A glutamate in a loop near the C-terminus of the target, a DUF2507 domain-containing protein from Weissella, is the most distinctive residue of this binding site. In the starting design, an antibody Fv, it meets both arginine side chains and the backbone of the heavy chain.

Target sequence: MTESTVNQNFDIFSLVLLRDHLLPELLQDDQSEITYWAGKSIANEFQLTGANEIQNFFMSAGFGYLSNTSQKSFEQKWLLNGPVVDERLLKHPDASFAFEAGFLAQEIQQLTNCGAEAQWEAGKNSVTITVITEESIEMPD

Starting design: VH: QVQLVQSGAEVKKPGSSVKVSCKASGGDFDYRALHWVRQAPGQGLEWIGRIRFNNDDTNYNQKFKGRATITADKSTSTAYMELSSLRSEDTAVYYCARLGVPGPVSRSYWGQGTLVTVSS VL: QIQLTQSPSSLSASVGDRVTITCSASSSIEPVYWYQQKPGKAPKAWIYYTSNLASGVPSRFSGSGSGTDYTLTISSLQPEDFATYYCQQSEGGLLTFGGGTKVEIK

Backbone model:
Amino acid sequence: MTESTVNQNFDIFSLVLLRDHLLPELLQDDQSEITYWAGKSIANEFQLTGANEIQNFFMSAGFGYLSNTSQKSFEQKWLLNGPVVDERLLKHPDASFAFEAGFLAQEIQQLTNCGAEAQWEAGKNSVTITVITEESIEMPD
Amino acid sequence: QVQLVQSGAEVKKPGSSVKVSCKASGGDFDYRALHWVRQAPGQGLEWIGRIRFNNDDTNYNQKFKGRATITADKSTSTAYMELSSLRSEDTAVYYCARLGVPGPVSRSYWGQGTLVTVSS
Amino acid sequence: QIQLTQSPSSLSASVGDRVTITCSASSSIEPVYWYQQKPGKAPKAWIYYTSNLASGVPSRFSGSGSGTDYTLTISSLQPEDFATYYCQQSEGGLLTFGGGTKVEIK
Repeated sequence: MTESTVNQNFDIFSLVLLRDHLLPELLQDDQSEITYWAGKSIANEFQLTGANEIQNFFMSAGFGYLSNTSQKSFEQKWLLNGPVVDERLLKHPDASFAFEAGFLAQEIQQLTNCGAEAQWEAGKNSVTITVITEESIEMPD
Repeated sequence: QVQLVQSGAEVKKPGSSVKVSCKASGGDFDYRALHWVRQAPGQGLEWIGRIRFNNDDTNYNQKFKGRATITADKSTSTAYMELSSLRSEDTAVYYCARLGVPGPVSRSYWGQGTLVTVSS
Repeated sequence: QIQLTQSPSSLSASVGDRVTITCSASSSIEPVYWYQQKPGKAPKAWIYYTSNLASGVPSRFSGSGSGTDYTLTISSLQPEDFATYYCQQSEGGLLTFGGGTKVEIK
């Protein structure tokens, strides 16, 4: 991705302001649905070739540190954590991670040629994203 | 808004074939499976098979393998199910459906059904 | 080839009763989906991924189970719950429906 050479050193404050204050103000009750769809749509523009590239993208885009914590036939669990996630949850305990969930679901669809949807649940200082596929899949690295 | 619109009812003689169409609109069907399910009068649901639009990958219920053929035309977003060597037991309503995993913006969708009647 | 056996095939119960429908698989599966169908209509998604209610499904419905044994429960049966309920699994990309359970209100 040629645009990926842009330096992504930005203030977490700016991210929290846009993601967790401005967007909820503009989108209100529709935030989760709209941002989930937007995550899927934007991920369609990025052809990431495996789990490592997805993890690197999450870090570079300021989503957080992503790791796979379990793999079942139809279900994957991913852990999202790190300083960005810490700050978002500290400042906004109701922060939405629907955008990250939609992005991840779409990337898994592209990698596996299999329909996928995601749900997310915030913990104290992390988020679990659960991706469910229509059929059994194997993730490439 | 996803819609699945099927071709009209058909009356067929035993031994012939039927081809039912299902046009998908209003959504992204890439990577999603489109399923064919039938229901004989007073009976339960019976899965026939499915196709995935992005690569034409198919799976069939073993009961119908050799008689059912599922195809798709990605350019028109239309799937087809052809059933050959028809018998009176094949009289049923035939549905196409998107049965995949529901998500925050994704739901299951069923076509209106196509009645196929096989009689002498 | 995985077989799903629903029990009972039909039942009749009074408004307010607790109703439990079972779905048993010939081998271990995960997840199970449930559909509600009323006469003359296409089925509707009712419970997905074993325990999640589809949009618009009343909270009196619940789903549970693992391995080979799954249930759909209605905590307090209402007149609008008259319908046939089907379980479904998709292990190995091959779908199977249960035979259905017809629920009738006395």

This glutamate is target E134, and the site around it spans loops, strands and helices. Residues are numbered sequentially along each chain, without an antibody numbering scheme. Every structure and binding outcome described here is computed rather than measured.

## Trial 1: heavy-chain V105Y

With heavy-chain V105Y installed in CDR-H3, the antibody is predicted to be a superior binder. Valine rests against target helix residues E33 and Y36. Tyrosine keeps these contacts, reaches target S32 and A98, and hydrogen-bonds to target W120. Its ring probably fills space that valine leaves empty, while its hydroxyl offers a polar tip. The variant becomes the running best.

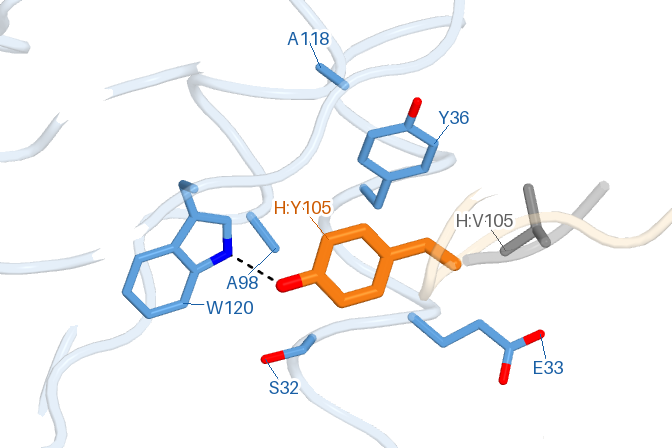
Heavy-chain V105Y, with the old side chain gray, the new one orange, and target residues including S32, E33, Y36 and W120 blue. Throughout, dashed lines are the polar contacts of just the one model drawn; the text counts only contacts that most of the models share.

## Trial 2: heavy-chain V101I

Once heavy-chain V101I is introduced in CDR-H3, the modelled interaction strengthens. Valine lies against target strand residues E117, I132 and T133, and isoleucine extends this patch to A116 and E134. The extra carbon likely improves the fit while preserving valine's branching at the beta carbon. The substitution is carried forward.

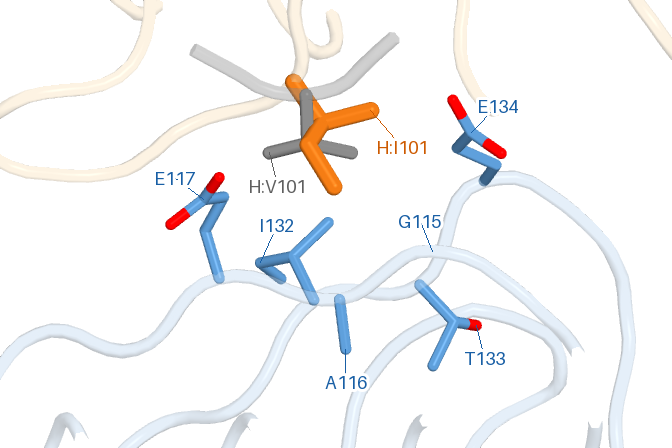
Heavy-chain V101I beside target A116, E117, I132, T133 and E134.

## Trial 3: light-chain S90V

The predicted grip of the light-chain S90V variant neither tightens nor loosens. Serine at this CDR-L3 position grazes target F74 and E134, whereas valine settles against F74 alone. A nonpolar side chain suits an aromatic neighbour, but the closer contact brings no clear benefit, and serine stays.

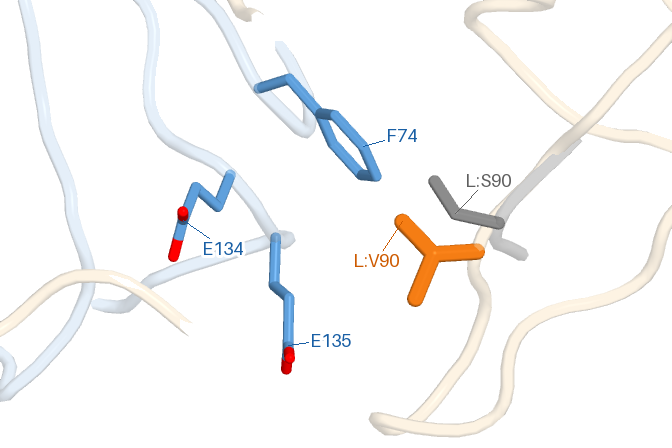
Light-chain S90V with target F74, E134 and E135.

## Trial 4: heavy-chain Y31N

With heavy-chain Y31N in CDR-H1, the antibody is expected to be an inferior binder. Tyrosine lies across target Q109, Q110 and N113, and its backbone hydrogen-bonds to that of target G115. Asparagine keeps Q109 and hydrogen-bonds to N113, but gives up Q110 and the backbone bond. Next door, heavy-chain R32 loses its salt bridge to target E134. The cost may therefore come from a shift in how the loop sits. The running best is unchanged.

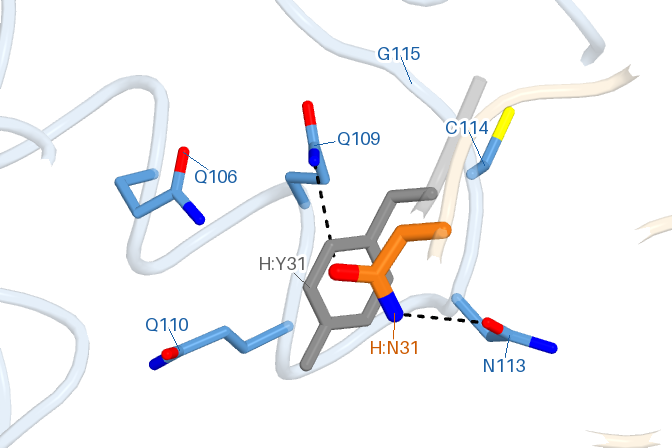
Heavy-chain Y31N near target Q109, Q110, N113 and G115.

## Trial 5: heavy-chain R32K

Once heavy-chain R32K is introduced in CDR-H1, the computed interaction persists essentially unaltered. Arginine forms salt bridges with target E117 and E134. Lysine keeps only the E117 bridge and sits near the like charge of target K40, but it hydrogen-bonds to target Q109, and heavy-chain D28 gains a salt bridge with K40. Gains and losses appear to cancel, and lysine is not adopted.

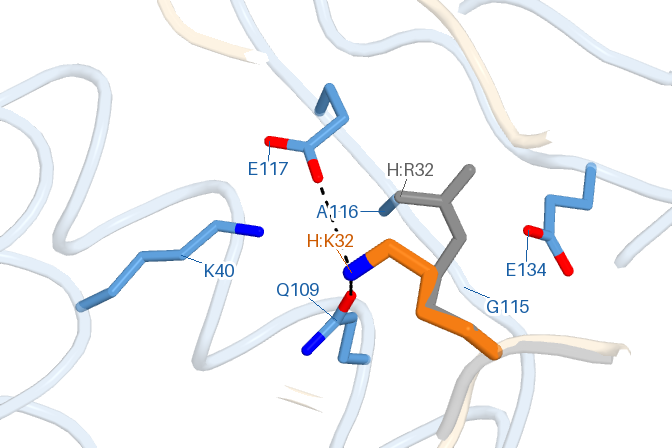
Heavy-chain R32K among target K40, Q109, E117 and E134.

## Trial 6: heavy-chain R32Y

The modelled grip of the heavy-chain R32Y variant tightens. Tyrosine forfeits arginine's salt bridges, yet lies against target G115, E117 and E134 and hydrogen-bonds to E117 and the backbone of target A116. Elsewhere some contacts lapse, while hydrogen bonds appear from heavy-chain Y105 to target W37 and W120, and from light-chain Y48 to target Q119. Exposed salt bridges compete with water, so a well-fitted neutral ring may be worth more, even beside acidic residues. This variant becomes the running best.

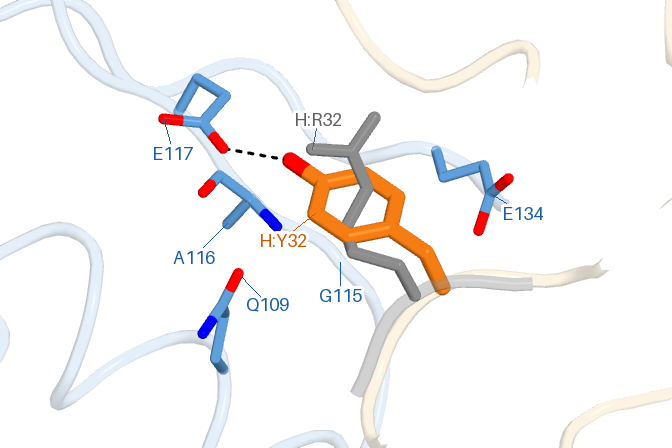
Heavy-chain R32Y with target G115, A116, E117 and E134.

## Trial 7: heavy-chain G100H

Installing heavy-chain G100H in CDR-H3 gives a poorer predicted binder. Glycine only brushes target E134, and histidine finds no lasting partner. Heavy-chain Y32 and I101 both lose contact with target A116, and Y32 also leaves E134, though it gains hydrogen bonds to target K40 and Q109. Glycine's small size or backbone freedom may let its neighbours seat properly, and it is retained.

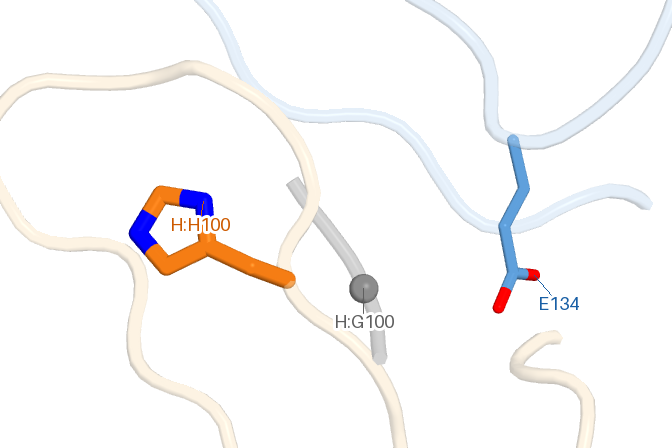
Heavy-chain G100H and target E134.

## Trial 8: heavy-chain S106N

Once heavy-chain S106N enters CDR-H3, the predicted interaction weakens. Serine sits against target E117. The larger asparagine adds a hydrogen bond to it and reaches target W37, while light-chain Y48 loses contact with target I132. These contacts do not readily explain the decline. The running best keeps serine.

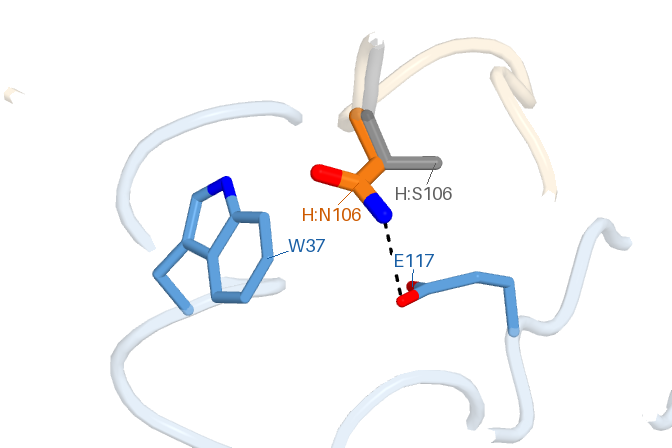
Heavy-chain S106N beside target W37 and E117.

## Trial 9: light-chain E91Q

The light-chain E91Q variant is computed to hold the target about as firmly as the running best. Glutamate and glutamine alike only skim target F74 from this CDR-L3 position, suggesting that the charge matters little here. The substitution is not carried forward.

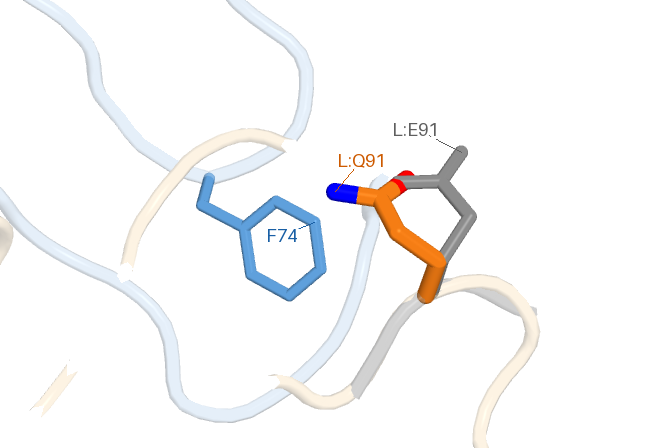
Light-chain E91Q and target F74.

## Trial 10: light-chain Y48S

With light-chain Y48S installed, the antibody is predicted to be an inferior binder. This framework tyrosine hydrogen-bonds to target Q119 and leans on target I132, and serine appears too short to reach either. Heavy-chain Y105 also loses its hydrogen bonds to target W37 and W120. A residue outside the CDRs can thus belong to the interface, and the tyrosine stays.

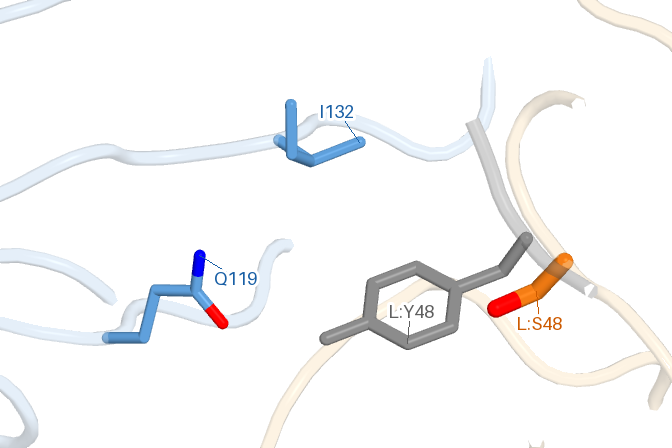
Light-chain Y48S with target Q119 and I132.

## Trial 11: heavy-chain Y31G

Once heavy-chain Y31G is introduced, the modelled interaction remains about as strong. Glycine surrenders the ring's contacts with target Q109, Q110 and N113 but keeps the backbone hydrogen bond to target G115, while heavy-chain D30 and Y32 take up contacts with Q109. Asparagine loses that backbone bond and fares worse, so the bond may matter more than the ring, although the two trials also differ at heavy-chain position 32. The running best retains tyrosine.

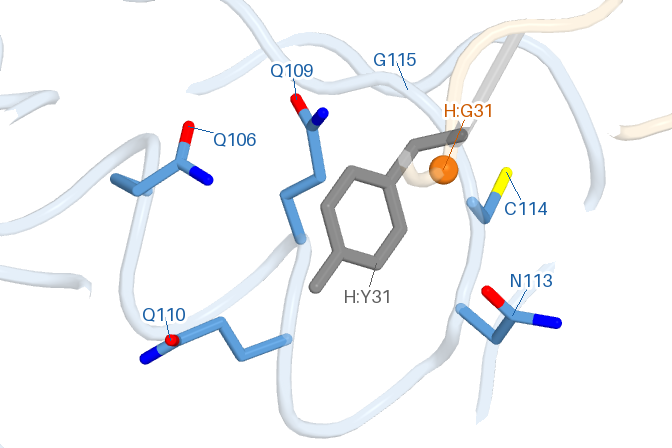
Heavy-chain Y31G near target Q109, Q110, N113 and G115.

## Trial 12: light-chain Y33L

The predicted grip of the light-chain Y33L variant loosens sharply. This CDR-L1 tyrosine makes only glancing contact with target I132, and leucine makes none that persists. So small a direct loss hardly explains the result, but heavy-chain Y32, heavy-chain Y105 and light-chain Y48 also lose contacts with target E134, W120 and Q119, respectively. The ring may brace the surrounding loops, and it is kept.

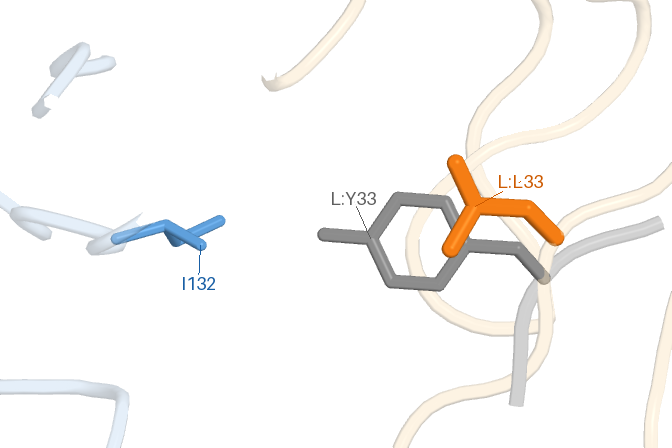
Light-chain Y33L and target I132.

## Trial 13: heavy-chain I101L

With heavy-chain I101L in place, the antibody is expected to be a far inferior binder. Leucine preserves isoleucine's contacts with target A116, E117, T133 and E134 but misses I132, and heavy-chain Y105 loses its backbone hydrogen bond to target W37. Valine and isoleucine both reach I132, which suggests that this spot suits branching close to the backbone. Isoleucine remains in the running best.

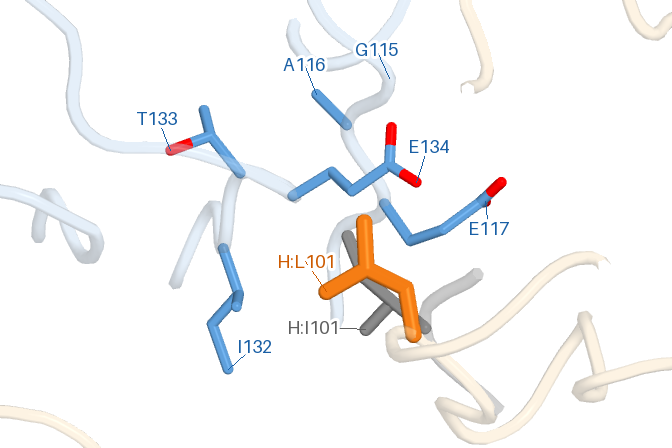
Heavy-chain I101L among target A116, E117, I132, T133 and E134.

## Trial 14: light-chain E30R

Once light-chain E30R is introduced in CDR-L1, the computed interaction weakens greatly. Glutamate forms a salt bridge with target K72, whereas arginine merely grazes target F74. Light-chain Y48 also slips from target I132. Reversing the charge probably turns attraction to the lysine into repulsion, and the substitution is dropped.

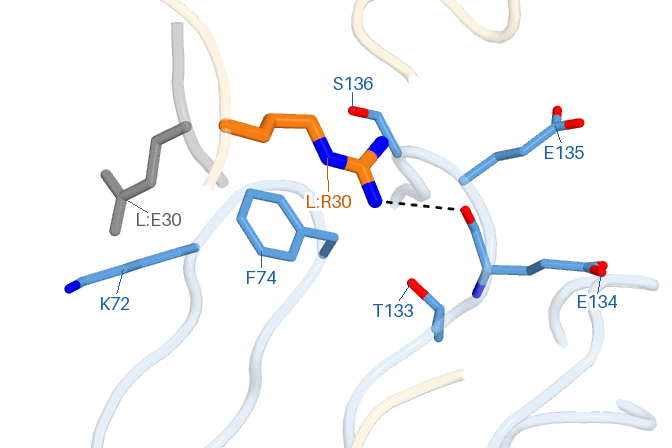
Light-chain E30R with target K72, F74, E134 and E135.

## Trial 15: light-chain Y33E

The modelled grip of the light-chain Y33E variant loosens markedly. Glutamate loses tyrosine's faint contact with target I132, and the same neighbouring contacts with target E134, W120 and Q119 disappear as with leucine. Similar damage from a charged and a nonpolar replacement points to the missing tyrosine as the likely cause. The running best stands.

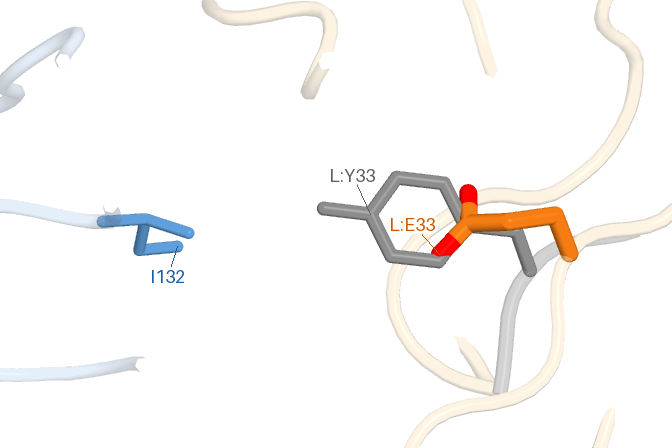
Light-chain Y33E and target I132.

## What the target wants

The overall best design carries heavy-chain V105Y, V101I and R32Y with an unchanged light chain. It is predicted to bind far better than the starting design, and its interface is modelled with confidence.

Final design: VH: QVQLVQSGAEVKKPGSSVKVSCKASGGDFDYYALHWVRQAPGQGLEWIGRIRFNNDDTNYNQKFKGRATITADKSTSTAYMELSSLRSEDTAVYYCARLGIPGPYSRSYWGQGTLVTVSS VL: QIQLTQSPSSLSASVGDRVTITCSASSSIEPVYWYQQKPGKAPKAWIYYTSNLASGVPSRFSGSGSGTDYTLTISSLQPEDFATYYCQQSEGGLLTFGGGTKVEIK

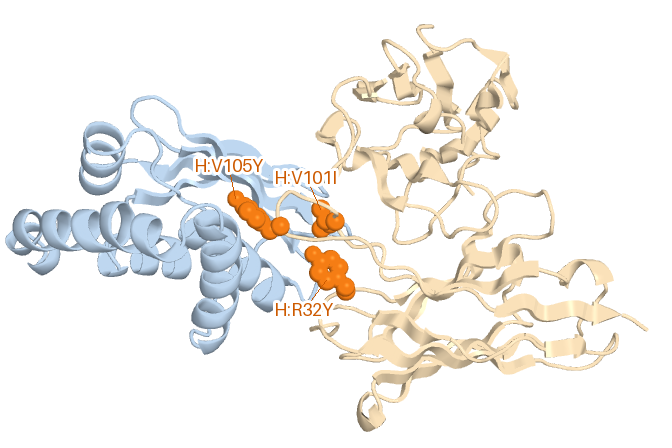
The final complex, with the target pale blue, the binder pale orange and the side chains that differ from the start as orange spheres.

The predictions favor close-fitting, uncharged side chains at three heavy-chain positions: a tyrosine at 105 spanning target S32, E33, Y36 and W120, a beta-branched isoleucine at 101 against target I132, and a tyrosine at 32 hydrogen-bonding to target A116 and E117. They also favor an acidic residue at light-chain 30 opposite target K72, and tyrosines at light-chain 48 and 33, the latter probably as structural support. Heavy-chain R50 and R52 supply salt bridges to the acidic pair of target E134 and E135, although no trial tests them.

Light-chain 90 and 91 tolerate the substitutions tried, and heavy-chain 31 accepts glycine, which preserves the backbone bond to target G115. The predictions disfavor asparagine at heavy-chain 31 or 106, histidine at heavy-chain 100 and serine at light-chain 48. Above all, they argue against leucine at heavy-chain 101, charge reversal at light-chain 30 and the loss of light-chain Y33.